Target, an ArsR-family DNA-binding transcriptional regulator from Micrococcales: MIWSQSGKTREIDLQVRTLAHPGRSELRLDAVLSALSDPVRRQIVSQLADVPGEQACSAFQLPVSKSTSTHHFRVLREAGVIEQHYRGTAILNSLRAADLEAQFPGLLRAVLQAAIKEASATATAARPQAGQLNAEV

Starting antibody Fv, numbered sequentially along each chain: VH: EVQLVESGGGLVKPGGSLRLSCAASGYNPYPPQFHWVRQAPGKGLEWIGYISPTNGSTHYNEKFKTRFTISVDKAKNSAYLQMNSLRAEDTAVYYCTRAIGFFRVFLYWGQGTLVTVSS VL: DIQMTQSPSSLSASVGDRVTITCRASEDIDGYLAWYQQKPGKVPKLLIYDASTLETGVPSRFSGTGSGTDYTLTISSLQPEDVATYFCQQAPNYLFTFGQGTKLEIK

Modelled complex:
Amino acid sequence: MIWSQSGKTREIDLQVRTLAHPGRSELRLDAVLSALSDPVRRQIVSQLADVPGEQACSAFQLPVSKSTSTHHFRVLREAGVIEQHYRGTAILNSLRAADLEAQFPGLLRAVLQAAIKEASATATAARPQAGQLNAEV
Amino acid sequence: EVQLVESGGGLVKPGGSLRLSCAASGYNPYPPQFHWVRQAPGKGLEWIGYISPTNGSTHYNEKFKTRFTISVDKAKNSAYLQMNSLRAEDTAVYYCTRAIGFFRVFLYWGQGTLVTVSS
Amino acid sequence: DIQMTQSPSSLSASVGDRVTITCRASEDIDGYLAWYQQKPGKVPKLLIYDASTLETGVPSRFSGTGSGTDYTLTISSLQPEDVATYFCQQAPNYLFTFGQGTKLEIK
Repeated sequence: MIWSQSGKTREIDLQVRTLAHPGRSELRLDAVLSALSDPVRRQIVSQLADVPGEQACSAFQLPVSKSTSTHHFRVLREAGVIEQHYRGTAILNSLRAADLEAQFPGLLRAVLQAAIKEASATATAARPQAGQLNAEV
Repeated sequence: EVQLVESGGGLVKPGGSLRLSCAASGYNPYPPQFHWVRQAPGKGLEWIGYISPTNGSTHYNEKFKTRFTISVDKAKNSAYLQMNSLRAEDTAVYYCTRAIGFFRVFLYWGQGTLVTVSS
Repeated sequence: DIQMTQSPSSLSASVGDRVTITCRASEDIDGYLAWYQQKPGKVPKLLIYDASTLETGVPSRFSGTGSGTDYTLTISSLQPEDVATYFCQQAPNYLFTFGQGTKLEIK
């Protein structure tokens, strides 16, 4: 839906296409857990959690195609894990950490902690084999 | 298993410069911040600053920001601490640490590299 | 900058004692506080984050409490291997500050 600024409604900025987001009270545990069950989506969330502020989709180096990346961002947005909005042609992403903490205390922290530990363990286990045979220096 | 290896420490004269390196090993899809923390012999921990590899932003303890510079080479998964105008009180073990920014904690620590500033 | 003041600076206790170390922030840090243990000759190790959450592998005799400006690390029954210097740490807006440390020794 596109709104005109000539009507001067402050609830909707019609100069920019809007993206649908669930409200804080509409966040569902099933949707949030499903959104966080994918390692690429956890990588997106972890990067957003690393520093304050918004990040453009172009700031992510993900191990999937651009079309697959777009799908992952949409899944996170529709679950209410991230917020997206347009700035010009770019989509800016931010983590809905306060909303997630209000509805599911401690959940996001536990998931991020587990994901980081799991990724570190996987990287360590793979390195000795690859380094010896594939001339990893 | 070691995930962080500091290097470049050694003896340097007052007024000199030294560049420390921190190599992070292994693939990590969650690139946490690189931090530098030092500990003078028999003293406490002192945070120097960090760089986020995501956007290159840096933050420094005010005490160091005129003399110390942190940089990152994402391709080498490495961070650097450039120290200039060194003084005797800069003698310390320098740790590279990785922080999970959301939790604001130092989870991974290297073994440290000793810098001695002496005539 | 937020200042972190630990008390006491040093502490001597017997095996089995309950040990309490406090950390006071110069302003409200809303529970974003971590505790580290540094054994002699070793690198620091995270014990507790978010004021009260135990890091994986940390013995259950360690606990953290507190809110606002006042935080406490408790060892319920001191063990010989707990000889270390303990540091608190906070990081408002990604500016990190350590307390000055508390040296813990066995009598």

All structures and binding effects described here were predicted, not measured.

## VH P32Y/G101E

VH Pro32 had no steady target contact, and VH Gly101 grazed the target's Ala49 and Asp50. With both mutations, the target was predicted to find the antibody a looser partner. No reliable pose emerged. Glutamate beside Asp50 could bring crowding and charge repulsion, but the tyrosine may also have contributed.

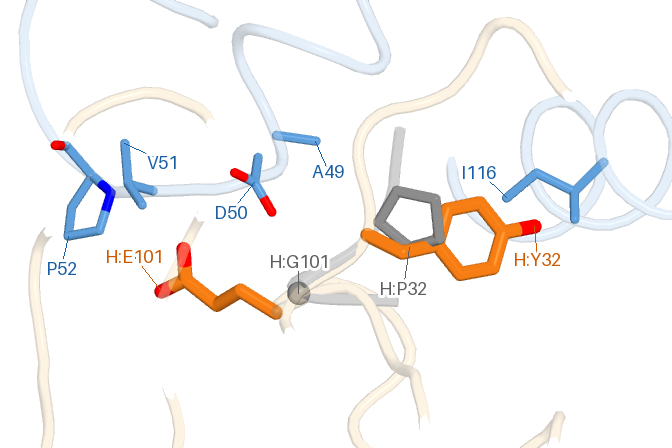
VH P32Y/G101E near target Ala49, Asp50, Val51 and Pro52, with old side chains gray, new ones orange and target residues blue. Each close-up shows one of several predicted models, with close polar atoms joined by dashes; only those that persist from model to model count as bonds in the text.

## VH Y30F/F103H

VH Tyr30 lay against target Gln43, Ser46, Ala115, Ile116 and Ala119, and VH Phe103 against Arg109, Leu112 and Gln113. For predicted binding, the pair was detrimental. The mutant could not be placed confidently, leaving open whether the missing hydroxyl or the smaller, more polar ring mattered more.

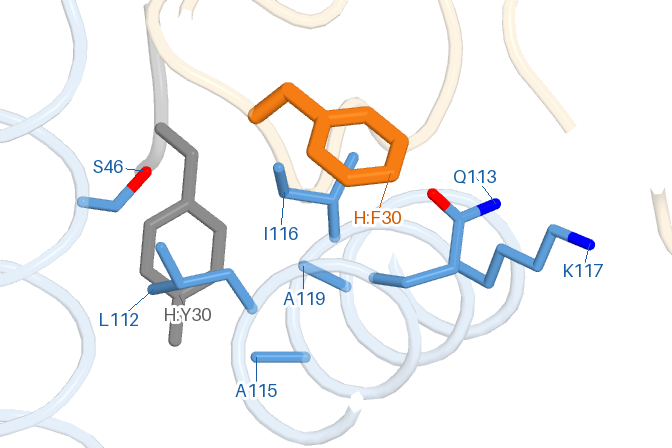
VH Y30F laid onto the parent's pose, near target Ser46, Ala115, Ile116 and Ala119.

## VH Y27L/F103T

VH Tyr27 only brushed target Ala123, while VH Phe103 covered Arg109, Leu112 and Gln113. This mutant was expected to bind less avidly than the parent. Its pose was uncertain. Threonine probably could not fill the ring's space, although its effect was not separated from leucine's.

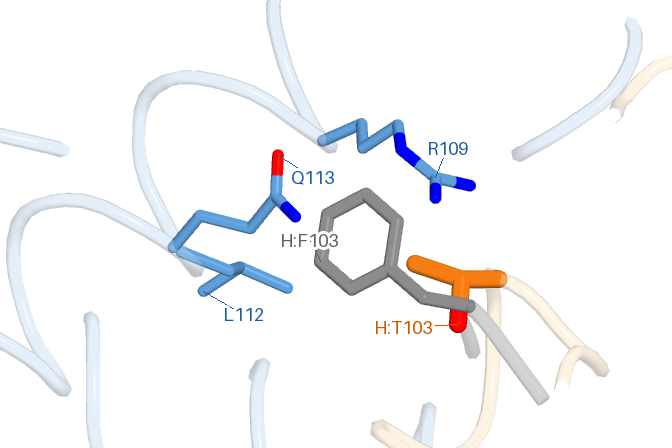
VH F103T beside target Arg109, Leu112 and Gln113.

## VH Y30D

This mutation replaced only the tyrosine bridging the target's Gln43/Ser46 and Ala115/Ile116/Ala119 patches. It was predicted to make the antibody a looser partner. No dependable pose remained, plausibly because a short, charged side chain suits this partly hydrophobic site poorly.

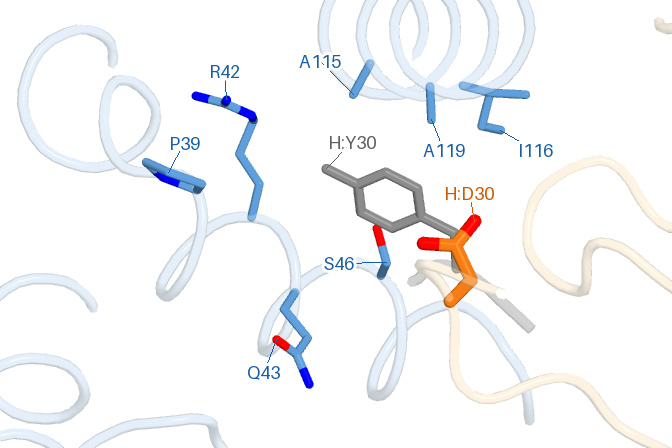
VH Y30D among target Gln43, Ser46, Ala115, Ile116 and Ala119.

## VH P32H with VL G31N

Neither VH Pro32 nor VL Gly31 had steady target contacts. For computed binding, the combination was beneficial, and it became the parent. The pose shifted: VH His32 met target Gln47 and Asp50, VH Pro29 left Ala119, and VL Asn31 made no lasting contact. Histidine's polar ring plausibly suited its new neighbors, but it was never tested alone.

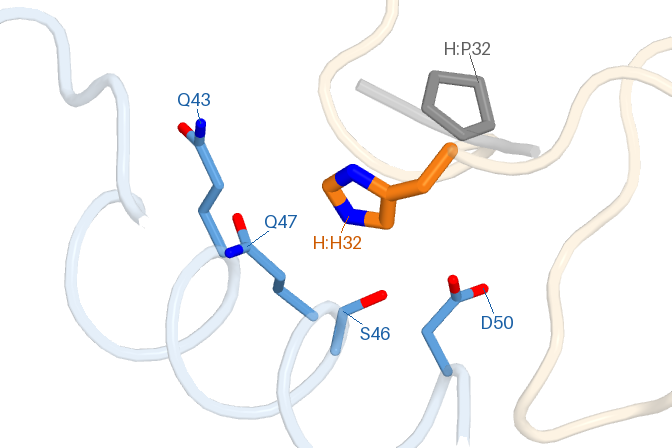
VH P32H near target Gln47 and Asp50, with the old binder laid onto the new pose.

## VH Y30S/L107N

VH Tyr30 now rested on target Ser46, Ala115, Ile116 and Ala119, while VH Leu107 skimmed Ser120. The mutant was predicted to bind far less avidly than the parent. Neither new residue held a contact, and VH Pro29 and His32 lost target Gln43 and Gln47, respectively. Removing the large ring was the likelier cause, given Y30D.

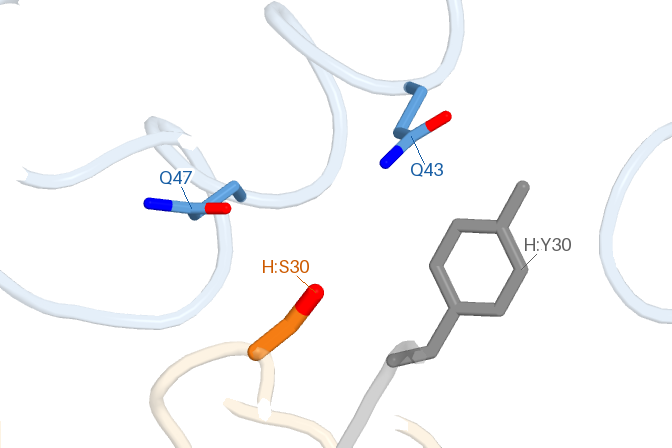
VH Y30S near target Gln43 and Gln47, with the old binder laid onto the new pose.

## VH P31V/V105I

VH Pro31 and Val105 both lacked steady contact with the target. With these mutations, the target was predicted to find the antibody a tighter partner, and both were kept. The replacements made no stable contacts either, though VL Tyr94 gained one with target Val51. The loops may have settled differently, but the contacts did little to explain the gain.

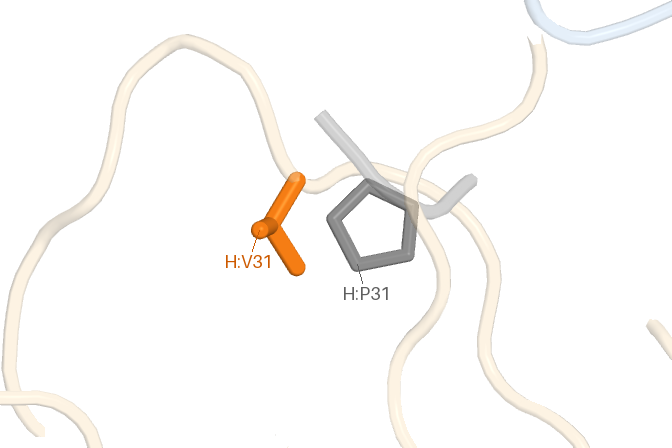
VH P31V, with no target residue close enough to draw.

## VH Y30E/T54R

VH Tyr30 touched target Arg42, Ser46, Ala115, Ile116 and Ala119, and VH Thr54 touched Gln47. For modelled binding, this pair was severely detrimental. No trustworthy pose was found. Glutamate may have suited the tyrosine's site as poorly as aspartate, despite nearby Arg42, though the bulky new arginine could share the blame.

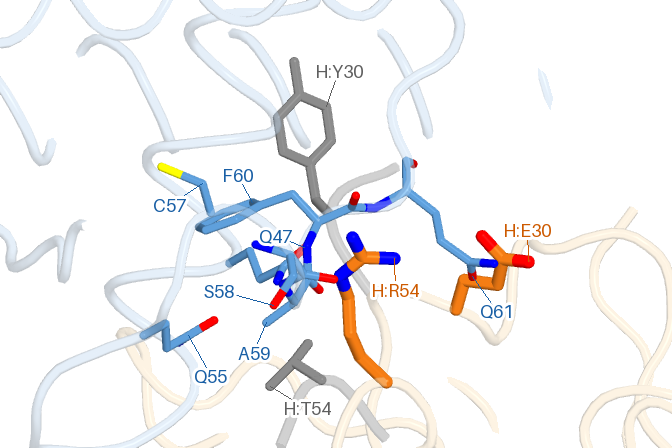
VH Y30E/T54R laid onto the parent's pose, with target Gln47, Gln55, Ala59 and Gln61.

## VH Y27T/L107F

VH Tyr27 hydrogen-bonded to target Gln43, while VH Leu107 had no consistent contact. The mutant was expected to bind about as well as the parent, which was retained. Thr27 lost the bond and Phe107 reached target Ile116. Either the effects cancelled or neither contact mattered much.

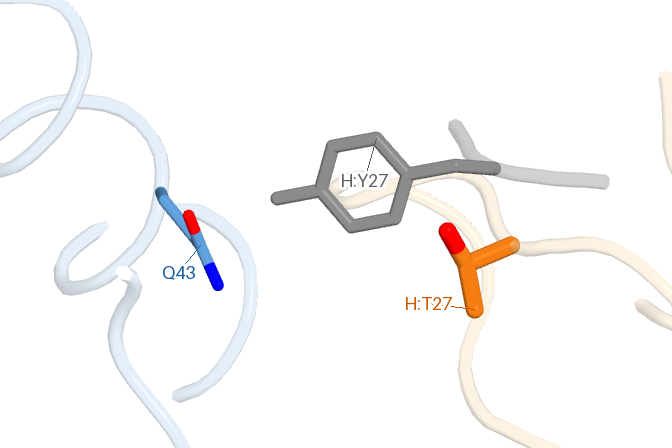
VH Y27T beside target Gln43.

## VH P29I/N55T

VH Pro29 leaned on target Gln43, and VH Asn55 grazed Val51, Glu54 and Gln55. The mutations left the antibody an essentially unchanged partner in the prediction and were not kept. Ile29 still touched Gln43 and Thr55 settled against Gln55, while VH Ser52 lost its hydrogen bond to target Asp50. These positions appeared fairly tolerant.

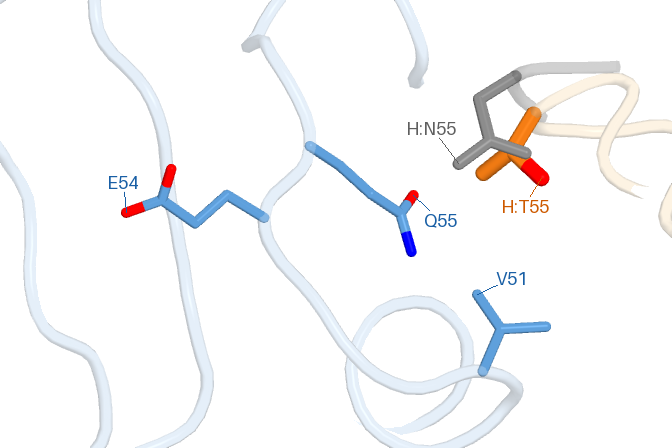
VH N55T near target Val51, Glu54 and Gln55.

## VH Y50W

VH Tyr50 sat against target Val51. For predicted binding, tryptophan was neutral, so the parent stayed. It kept the Val51 contact, while the bond from VH Ser52 to target Asp50 again disappeared. A larger ring apparently offered no net advantage.

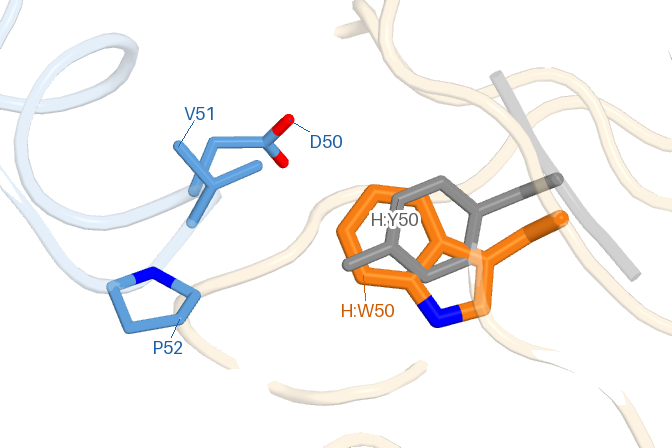
VH Y50W beside target Asp50, Val51 and Pro52.

## VH Y50N

The same tyrosine on target Val51 was exchanged for a small polar residue. This mutant was predicted to bind more avidly than the parent and replaced it.

Asn50 had no steady contact, but the pose moved. VH Tyr30 regained target Gln43, VH Thr54 hydrogen-bonded to the Ala59 backbone, and VL Tyr94 reached Asp50. Meanwhile, target Asp50 lost its contact with VH His32 and its hydrogen bonds to VH Gln33 and Ser52. Since tryptophan had changed little, removing bulk may have let the antibody seat better.

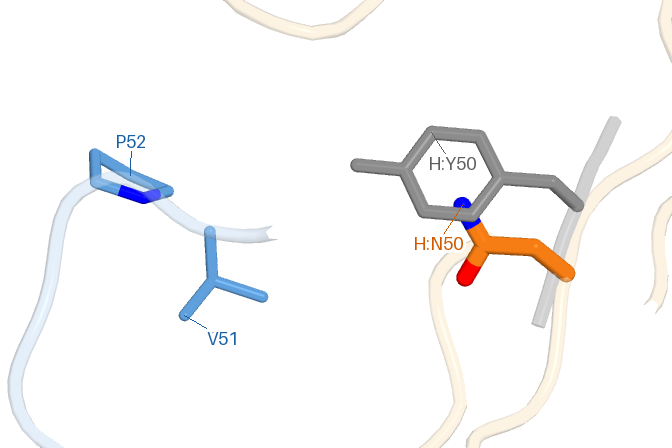
VH Y50N near target Val51 and Pro52.

## VH F103L

VH Phe103 now spanned target Arg109, Leu112, Gln113 and Ile116. With leucine there, the target was predicted to find the antibody a much looser partner. Of those contacts, only Ile116 remained. VH His32 regained target Asp50, but VH Tyr30 lost Gln43 and its backbone hydrogen bond to Ser46. Hydrophobicity alone seemed insufficient: this helical surface probably needed a broad ring, consistent with the earlier histidine and threonine mutants.

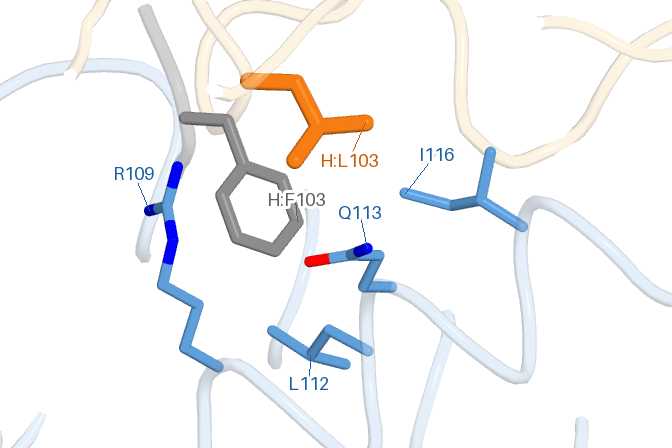
VH F103L against target Arg109, Leu112, Gln113 and Ile116.

## VH T54S with VL Y32E

VH Thr54 bonded to the target's Ala59 backbone and touched Gln61, while VL Tyr32 only brushed Arg109. For computed binding, the combination was detrimental.

Glu32 formed a salt bridge with Arg109, Ser54 moved to touch Gln47 and bond to Gln55, and VH Gln33 recovered its bond to the Asp50 backbone. However, VH Tyr30 lost its backbone bond to target Ser46, and VL Tyr94 left Asp50. The new polar contacts apparently did not repay the losses, though neither mutation was isolated.

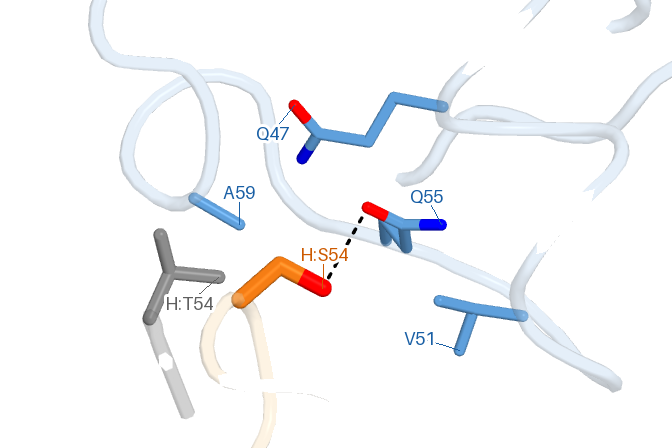
VH T54S near target Gln47, Gln55 and Ala59, with the old binder laid onto the new pose.

## VH N28S

VH Asn28 made only glancing contact with target Ala119. The mutant was expected to bind about as well as the parent and was not kept. Ser28 had no steady contact, and VH Tyr30 no longer packed against target Gln43 or Ser46. The contacts did not explain why this cost so little.

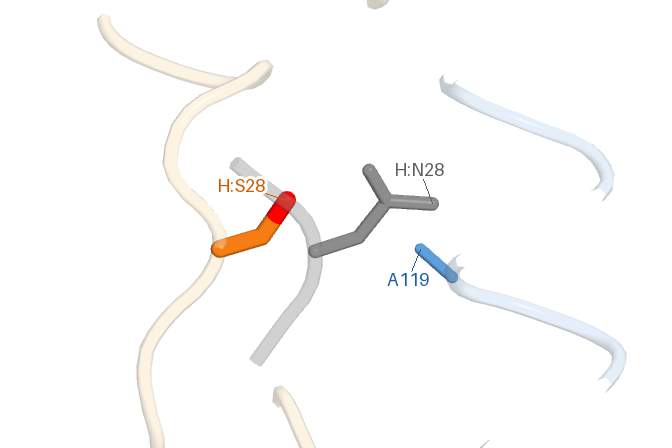
VH N28S near target Ala119.

## What the predictions favor

The best design carried VH P31V/P32H/Y50N/V105I and VL G31N. It had a confidently modelled interface and was predicted to bind far better than the starting antibody.

Final sequence: VH: EVQLVESGGGLVKPGGSLRLSCAASGYNPYVHQFHWVRQAPGKGLEWIGNISPTNGSTHYNEKFKTRFTISVDKAKNSAYLQMNSLRAEDTAVYYCTRAIGFFRIFLYWGQGTLVTVSS VL: DIQMTQSPSSLSASVGDRVTITCRASEDIDNYLAWYQQKPGKVPKLLIYDASTLETGVPSRFSGTGSGTDYTLTISSLQPEDVATYFCQQAPNYLFTFGQGTKLEIK

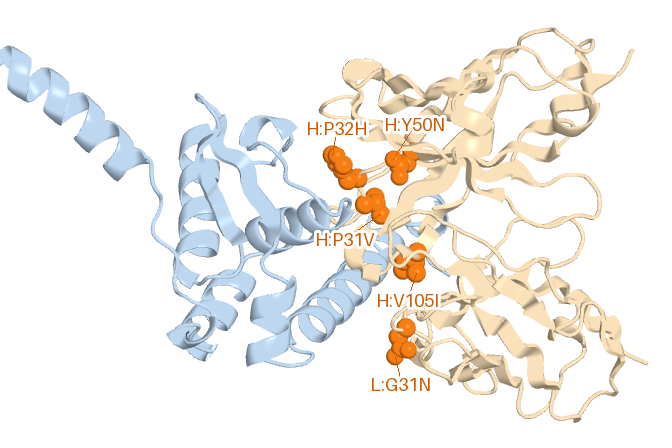
The final complex, with the target pale blue, the binder pale orange and the mutated side chains as orange spheres.

The predictions favored large aromatics on the target's helices: VH Tyr30 between Arg42/Gln43/Ser46 and Ala115/Ile116/Ala119, and VH Phe103 across Arg109, Leu112, Gln113 and Ile116. Other contacts were retained but never tested by mutation. These included VH Phe102 on Ala49, Leu95, Leu108, Arg109 and Leu112, VH Ile100 on Ile116, the VL Asp50 salt bridge to Arg109, VL Tyr49 and Thr53 on Gln113, and VL Tyr94 along Ala49 to Pro52.

Around these, the favored design had small, polar asparagine at VH 50, histidine at VH 32 against target Gln47, threonine at VH 54 bonding to Ala59, and glycine at VH 101 bonding through its backbone to Asp50. The predictions argued most clearly against small or acidic residues at VH 30 and against removing the ring at VH 103, and more tentatively against acids near target Asp50.